# Redesigning a minibinder against RecU, side chain by side chain

RecU is a bacterial enzyme that cuts Holliday junctions, the four-way DNA structures formed during recombination. Our target is RecU from Shouchella. The site on it combines strands, helices and loops, with hydrophobic side chains lying among polar and charged ones.

Target sequence: MRKGHFKSHRPSGQGNRGRAFEEYIDFNNSLYLSNRMAVVTKLPTAMKIVGTQGKKHAAVFDKKSTVDYYGVYAGRPILFDAKSVARTSFPLNMVHAHQVDYLERVEEQGGIAFLLVELREADTTFYLPLGMLRKYLKDARQGGRKSIPIADFEVYAYEVRRGRVPLDYLAVVDKLLERGQVG

Starting minibinder, 93 residues: SENVLTAEEINKEFNKIAEELKKAKEKGDLKKMEEILKKFNKVAEKFAKSVEAGKIDPDDENSEDYKVFQAGIDLMIAILIAIAYRDYELIFN

Predicted structure:
Amino acid sequence: MRKGHFKSHRPSGQGNRGRAFEEYIDFNNSLYLSNRMAVVTKLPTAMKIVGTQGKKHAAVFDKKSTVDYYGVYAGRPILFDAKSVARTSFPLNMVHAHQVDYLERVEEQGGIAFLLVELREADTTFYLPLGMLRKYLKDARQGGRKSIPIADFEVYAYEVRRGRVPLDYLAVVDKLLERGQVG
Amino acid sequence: SENVLTAEEINKEFNKIAEELKKAKEKGDLKKMEEILKKFNKVAEKFAKSVEAGKIDPDDENSEDYKVFQAGIDLMIAILIAIAYRDYELIFN
Repeated sequence: MRKGHFKSHRPSGQGNRGRAFEEYIDFNNSLYLSNRMAVVTKLPTAMKIVGTQGKKHAAVFDKKSTVDYYGVYAGRPILFDAKSVARTSFPLNMVHAHQVDYLERVEEQGGIAFLLVELREADTTFYLPLGMLRKYLKDARQGGRKSIPIADFEVYAYEVRRGRVPLDYLAVVDKLLERGQVG
Repeated sequence: SENVLTAEEINKEFNKIAEELKKAKEKGDLKKMEEILKKFNKVAEKFAKSVEAGKIDPDDENSEDYKVFQAGIDLMIAILIAIAYRDYELIFN
């Protein structure tokens, strides 16, 4: 079954696929703001550092330190990373210790933390709970799989569907808050 | 030099910013929070120059330099979340 009708869902350029997903998230975040639902913004520090001193400064902060998005929804802080891959599995080496550390700190503060994962070959985006991510990372350190196949996303993660906005990831947040599974 | 600092010197600047943020949050002072973000960005530039100069090495996860780097990231996120909360209240309420 096809997801929504938003025409810019798939970007045209091969070299810009990660940027296209981020641009799509930015567009959806602007709709959340105009609908008076949430304030969710891309983290600005990497851009300021790059604009001042070149790529060495970007490497220090961009590579090691930043989550992609932060905001406030339903009175809670929300932080997430966005990942986009061309395959039907998600390689765990795309997740860095710094990113997990920041997401865990958000949960320690009563906030909402997750990964937003686009599997482009399947044309599907998933809300990946931090608990699921931690389990796969632990299993990988003990000799388990080094990737999460799409079949596991379909069972243990949440497909993000069209709703109040074309990529309504906050609908998943709503479901999890209602169930007492986040926050 | 003034723009190339030790991790300890950077951390002292982060601590000053953290205290300013605490006071700005208590007052709900969005303009002050935005000024605090500008101050943080200047300290972040000093951090980056200090890494470039070899005076700070944030890659050793067991080092004090890494702990200061991590504290800087935590502070940046705290500032941005405070601004987002205040923006949310001003825009939606």

The binder's second helix initially meets a RecU loop carrying His57, Val60 and Phe61. Its third helix runs from that loop past the target's Tyr102 and Tyr70 toward Arg36. Each trial makes one or two substitutions in the running best and is compared with it. All structures and outcomes here are model predictions, not experimental findings.

## Trial 1: Ala84 to Gly

Ala84, in the binder's third helix, rests against RecU's Tyr70. Substituting glycine is predicted to be strongly deleterious. The variant cannot be placed on the target reliably, so its contacts are uncertain. Glycine removes a methyl group and tends to loosen helices, and either effect could be responsible. Alanine stays.

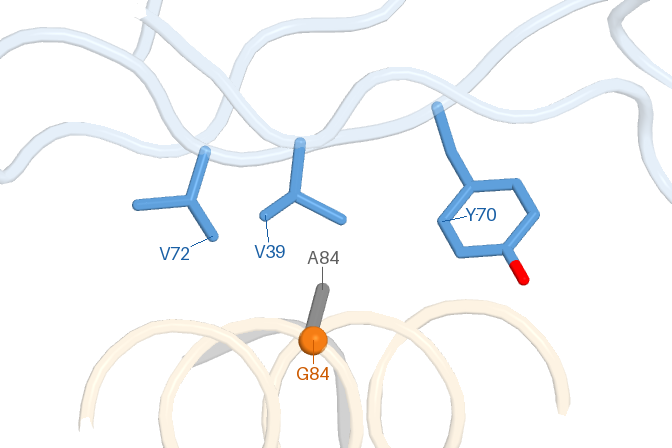
Ala84 to Gly, with the variant laid onto the earlier pose, showing the old side chain in gray, the new residue in orange and RecU's Val39, Tyr70 and Val72 in blue. Throughout, dashed lines are the polar contacts of just the one model drawn; the text follows the consensus of the predictions, so the two can differ.

## Trial 2: Ile73 to Gln and Asp87 to Lys

Both positions lie in the third helix. Ile73 contacts RecU's Phe61, Ser65 and Tyr102, while Asp87 has no lasting partner. With glutamine and lysine in their places, predicted binding is much stronger, and this becomes the running best.

The binder shifts. Gln73 lies against the target's Tyr102 and Arg105, and Lys87 grazes Val39, Thr41 and Tyr70. The binder's Asp74 gains a backbone-mediated hydrogen bond with RecU's Gln109, though its Ile81 leaves the target's Tyr70. A polar amide may suit the surroundings of Arg105, but neither substitution can be credited alone.

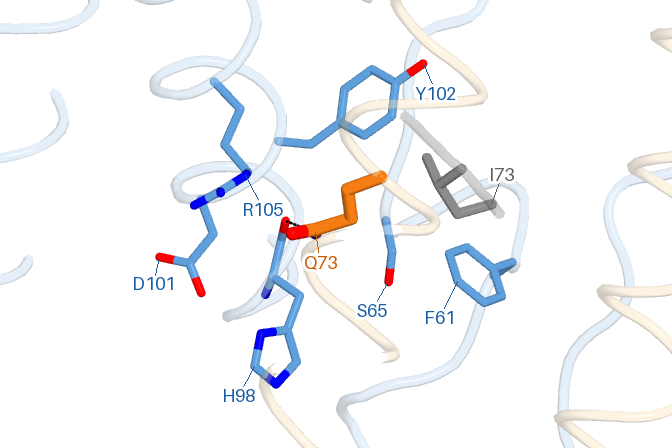
Ile73 to Gln, with RecU's Phe61, Ser65, His98, Asp101, Tyr102 and Arg105.

## Trial 3: Phe92 to Asp

At the end of the third helix, Phe92 nestles among RecU's Leu33, Arg36, Ala38 and Val39, with a backbone hydrogen bond to Arg36. Aspartate is predicted to weaken binding greatly and is dropped. The pose moves, and Asp92 only brushes Arg36. Any attraction to that arginine apparently cannot replace a broad ring covering the patch.

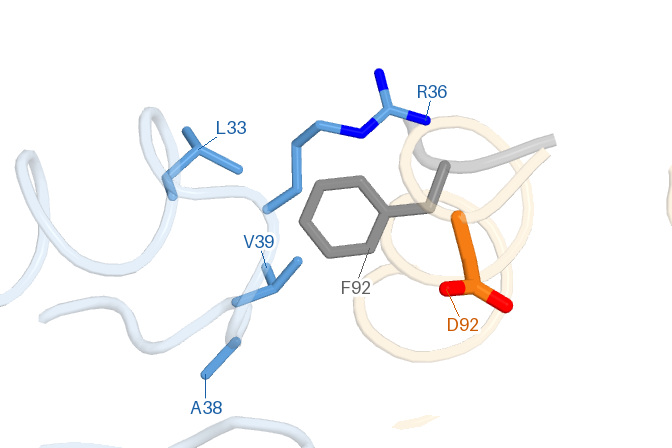
Phe92 to Asp, beside RecU's Leu33, Arg36, Ala38 and Val39.

## Trial 4: Phe69 to Tyr and Asp74 to Glu

In the third helix, Phe69 touches RecU's Ala59, Val60, Phe61 and His98, while Asp74 forms a salt bridge with Arg105 and its hydrogen bond with Gln109. Predicted binding is sharply reduced by the pair, so the running best stands.

Tyr69 hydrogen-bonds to the backbone of the target's Val60, and Glu74 keeps the salt bridge but loses Gln109. As the binder moves, its Gln70 parts from RecU's Arg105 and its Gln73 from Tyr102. Even conservative extensions may cost more among their neighbours than they gain locally.

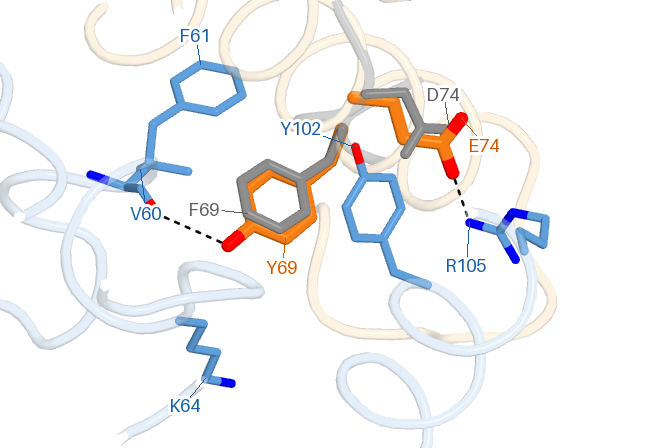
Phe69 to Tyr and Asp74 to Glu, with the old binder laid onto the new pose near RecU's Val60, Phe61, Lys64, Tyr102 and Arg105.

## Trial 5: Glu52 to Met

Glu52, in the second helix, leans on RecU's Thr52. Methionine makes predicted binding much weaker and is not kept. Met52 finds no consistent partner, and in the shifted pose the binder's Gln73 and Asp74 lose the target's Arg105 and Gln109, respectively. A polar side chain may fit this edge of the interface better.

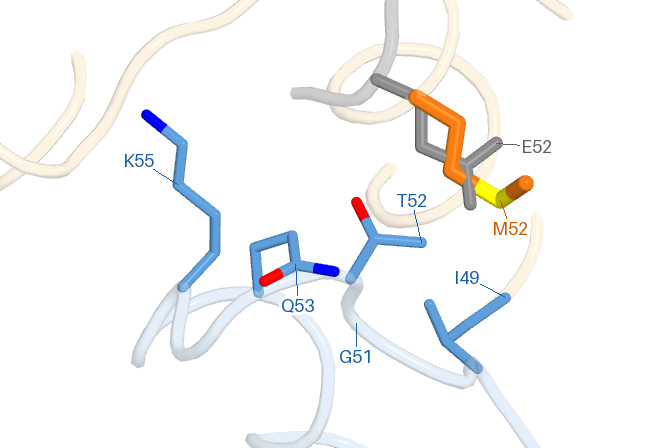
Glu52 to Met, with RecU's Ile49, Gly51, Thr52, Gln53 and Lys55.

## Trial 6: Phe92 to Glu

Glutamate now replaces the binder's Phe92, the ring against RecU's Leu33, Arg36, Ala38 and Val39. The substitution is predicted to be highly deleterious, and phenylalanine remains. Like aspartate, glutamate makes only glancing contact with Arg36, suggesting that extra reach does little to restore the ring's packing.

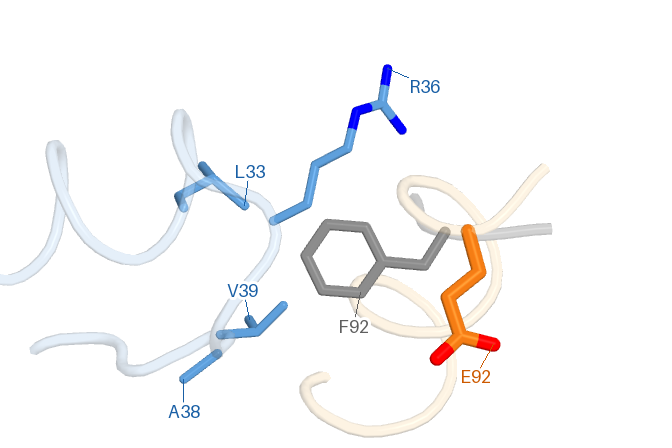
Phe92 to Glu, with RecU's Leu33, Arg36, Ala38 and Val39.

## Trial 7: Asn93 to Gln

Asn93 is the binder's terminal residue and has no persistent contact with RecU. Glutamine leaves predicted binding essentially unchanged, so the running best keeps asparagine. Gln93 also stays free of the target, although the binder's Met76 picks up RecU's Leu43. Exchanging similar amides at a loose end probably matters little.

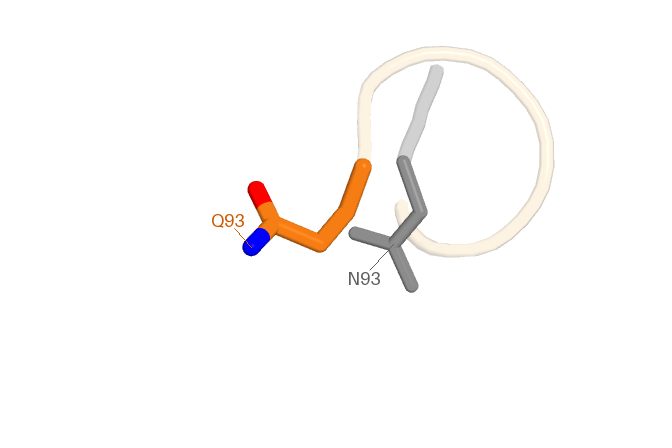
Asn93 to Gln, with no target residue close enough to draw.

## Trial 8: Glu34 to Leu and Tyr66 to Phe

Glu34, in the second helix, lightly touches RecU's Met47. Tyr66, in the third, skims the target's His98 and Asp101. Together the substitutions are predicted to weaken binding, and neither is retained.

Both positions lose their faint contacts, while the binder's Glu52 gains one with RecU's His57. Removing the carboxylate or the hydroxyl could be responsible, and this trial cannot separate them.

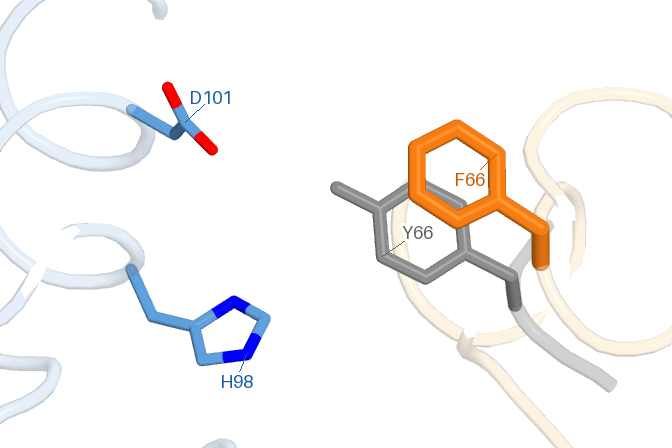
Tyr66 to Phe, near RecU's His98 and Asp101.

## Trial 9: Phe14 to Met

Phe14 reaches from the binder's first helix to RecU's Phe61. With methionine, predicted binding is far weaker, so Phe14 stays. Met14 does not hold that contact, and the binder's Ile91 also loses the target's Val39. A rigid aromatic ring probably supports Phe61 better than a flexible chain does.

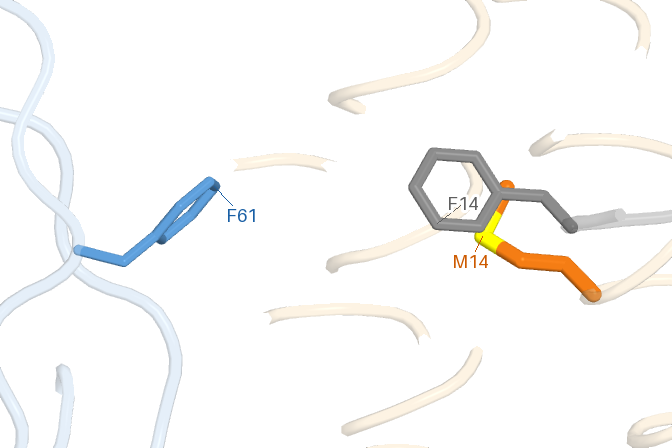
Phe14 to Met, with RecU's Phe61.

## Trial 10: Phe92 to Ile

Here a branched hydrophobic residue replaces the binder's Phe92 at RecU's Leu33, Arg36, Ala38 and Val39. Predicted binding is greatly reduced, and the variant is set aside.

Ile92 scarcely reaches Arg36, and in the altered pose the binder's Ile91 takes over the backbone hydrogen bond. Since isoleucine and both acids all lose the patch, the likely requirement is the ring's size and flat shape, beyond hydrophobicity alone.

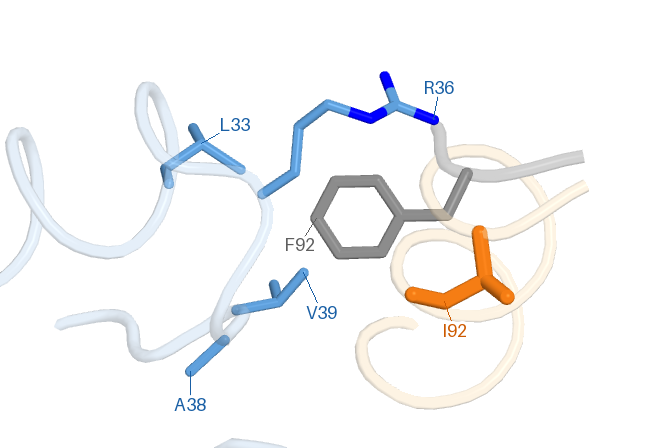
Phe92 to Ile, with RecU's Leu33, Arg36, Ala38 and Val39.

## Trial 11: Tyr66 to Gln

The binder's Tyr66, in slight contact with RecU's His98 and Asp101, now changes alone. Glutamine is predicted to be strongly deleterious, so tyrosine is retained. Gln66 loses that touch with no change elsewhere, which hardly explains so large an effect. Taken with trial 8, it hints that both ring and hydroxyl may be useful.

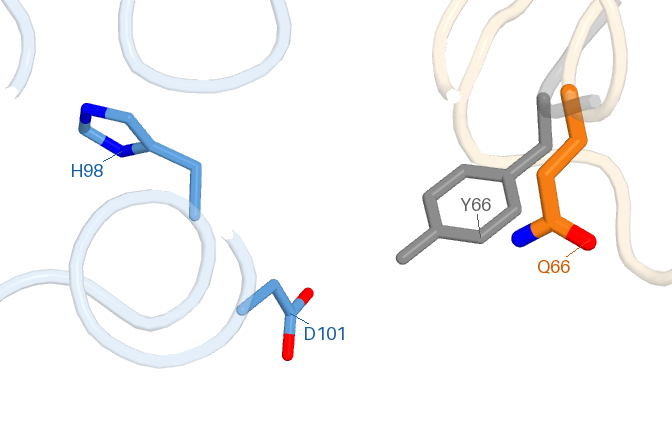
Tyr66 to Gln, near RecU's His98 and Asp101.

## Trial 12: Glu45 to Arg and Phe47 to Ile

In the second helix, Glu45 meets RecU's Val50, and Phe47 lies against its Val60 and Phe61. This pair is predicted to weaken binding substantially and is discarded.

Arg45 has no stable partner, and Ile47 merely grazes Phe61. The pose changes, and the binder's Phe40 loses Phe61 too. Thinner aromatic packing around this target loop is a plausible cause, though the charge reversal may contribute.

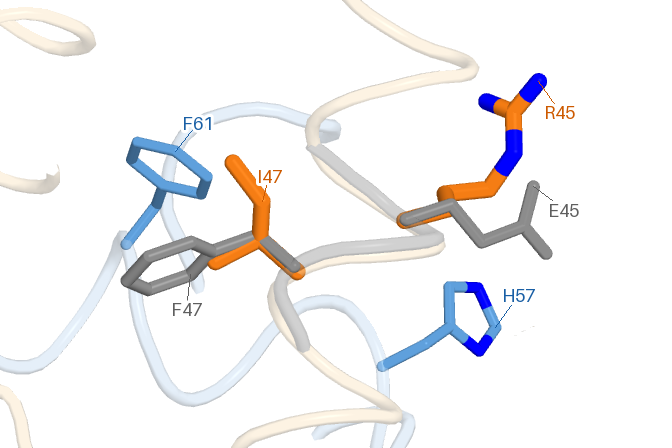
Phe47 to Ile and Glu45 to Arg, with the old binder laid onto the new pose beside RecU's His57 and Phe61.

## Trial 13: Asp74 to Ser and Ile77 to Lys

Midway along the third helix, Asp74 pairs with RecU's Arg105 and bonds to Gln109, while Ile77 sits among the target's Tyr102, Arg105, Val106 and Gln109. Predicted binding is much weaker after these substitutions, leaving the running best as it was.

Ser74 disengages, and Lys77 forms a salt bridge with RecU's Asp68 in a shifted pose. That new charge pair seemingly cannot repay the loss of the old one together with isoleucine's packing.

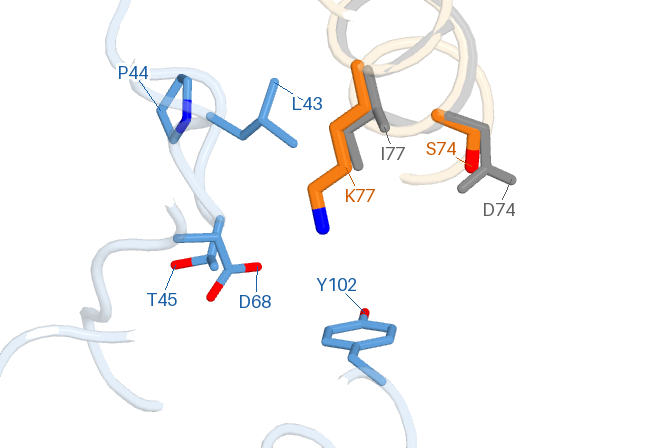
Ile77 to Lys and Asp74 to Ser, with the old binder laid onto the new pose near RecU's Leu43, Pro44, Thr45, Asp68 and Tyr102.

## Trial 14: Asn62 to Asp

Asn62 lies in the loop before the binder's third helix and makes no sustained target contact. Aspartate is predicted to be beneficial and joins the running best. Asp62 has no regular partner on RecU either, so contacts do not explain the gain. A negative charge near the start of a helix can stabilize it, which is one possibility.

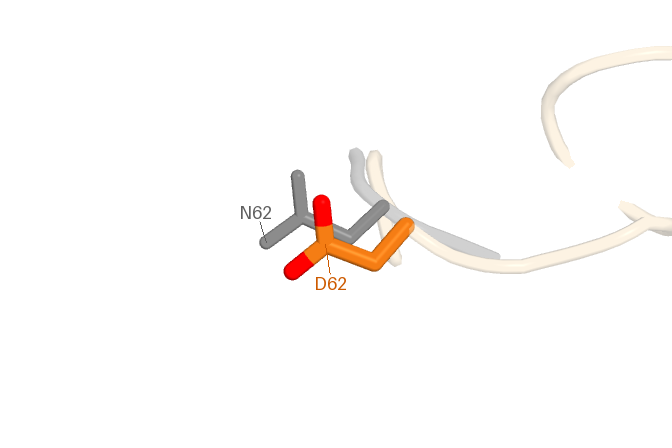
Asn62 to Asp, with no target residue near enough to show.

## Trial 15: Val51 to Phe and Gly72 to Val

Val51, in the second helix, brushes RecU's His57 and Ala58, and Gly72, in the third, just reaches its Phe61. Enlarging both is predicted to be severely deleterious, and neither change is carried forward.

Phe51 contacts the target's Ala58, Val60 and Phe61, while Val72 holds no contact. The binder shifts, its Phe14 and Phe40 lose RecU's Phe61, and its Phe47 loses Val60. The added bulk may displace rings that already fit.

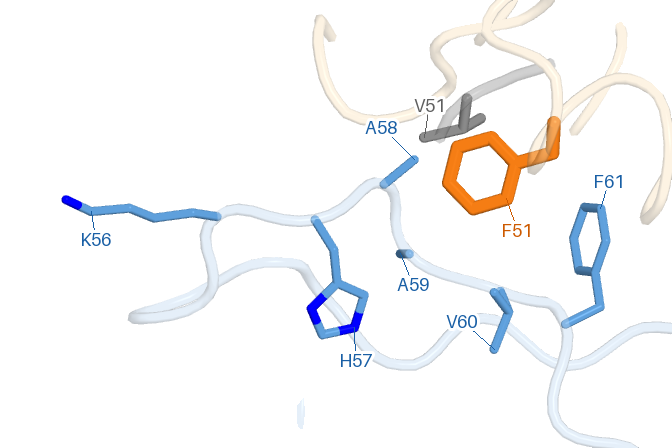
Val51 to Phe, alongside RecU's loop from Lys56 to Phe61.

## Trial 16: Met76 to His

Met76, in the third helix, lies against RecU's Thr66 and Tyr102. Predicted binding is improved with histidine, making this the running best. His76 keeps both contacts and adds a hydrogen bond to Tyr102, while the binder's Asp74 settles against the target's Arg105. Histidine probably suits this spot because its ring offers both a packing surface and a polar partner for tyrosine.

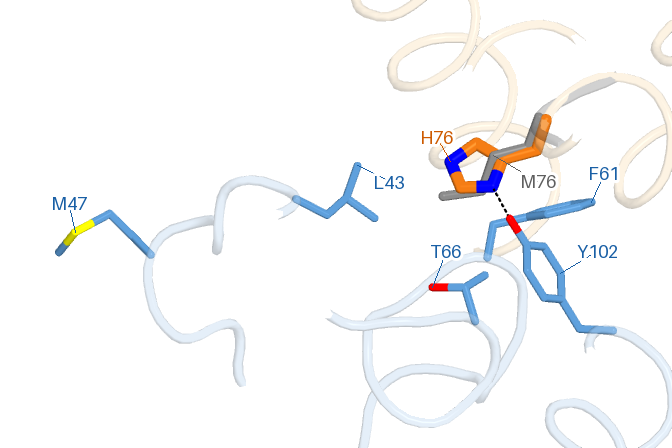
Met76 to His, with RecU's Leu43, Met47, Phe61, Thr66 and Tyr102.

## Trial 17: Leu80 to Ile

One helical turn along, the binder's Leu80 touches RecU's Leu43, Tyr70 and Leu79. Isoleucine is predicted to be neutral, so leucine stays. Ile80 keeps Tyr70 and Leu79 but loses Leu43, suggesting that this hydrophobic patch tolerates a change in branching.

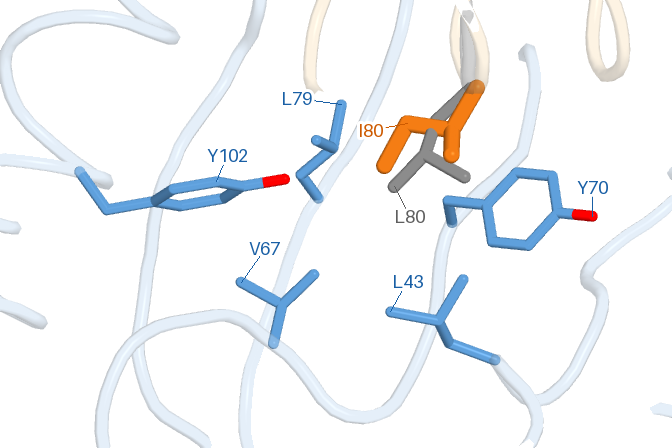
Leu80 to Ile, with RecU's Leu43, Val67, Tyr70, Leu79 and Tyr102.

## The resulting design

The overall best is the design from trial 16, carrying Ile73 to Gln, Asp87 to Lys, Asn62 to Asp and Met76 to His. Its predicted binding is much stronger than the starting design's, and its interface is modelled with confidence.

Final sequence: SENVLTAEEINKEFNKIAEELKKAKEKGDLKKMEEILKKFNKVAEKFAKSVEAGKIDPDDEDSEDYKVFQAGQDLHIAILIAIAYRKYELIFN

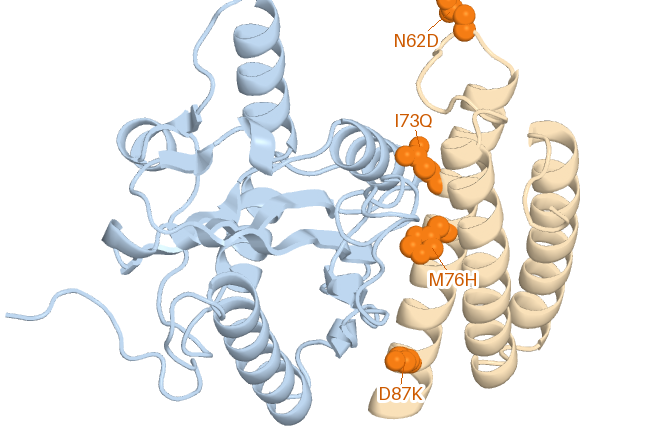
The final complex, with RecU in pale blue, the binder in pale orange and side chains that differ from the start as orange spheres.

## What RecU wants from a binder

The predictions favor aromatic packing at both ends of the site. The binder's Phe14, Phe40, Phe47 and Phe69 gather around RecU's Phe61, while its Phe92 covers the target's Leu33, Arg36, Ala38 and Val39. Single substitutions support Phe14 and Phe92 most directly.

Between those ends, the third helix carries the interface. The models favor alanine over glycine at binder position 84 and accept leucine or isoleucine at 80, both against RecU's Tyr70. Facing the target's Tyr102 and Arg105, they favor a mixed surface of hydrogen-bonding His76, polar Gln73, acidic Asp74 and hydrophobic Ile77. Farther along, the binder's Lys87 hydrogen-bonds to RecU's Thr41. Of those five binder residues, only His76 is tested alone.

The predictions also favor the binder's Glu52, Asp62 and Tyr66, despite their sparse or absent contacts. They argue against replacing the anchoring rings, crowding the target's Phe61 loop, or gaining a hydrogen bond or salt bridge at the expense of the surrounding packing.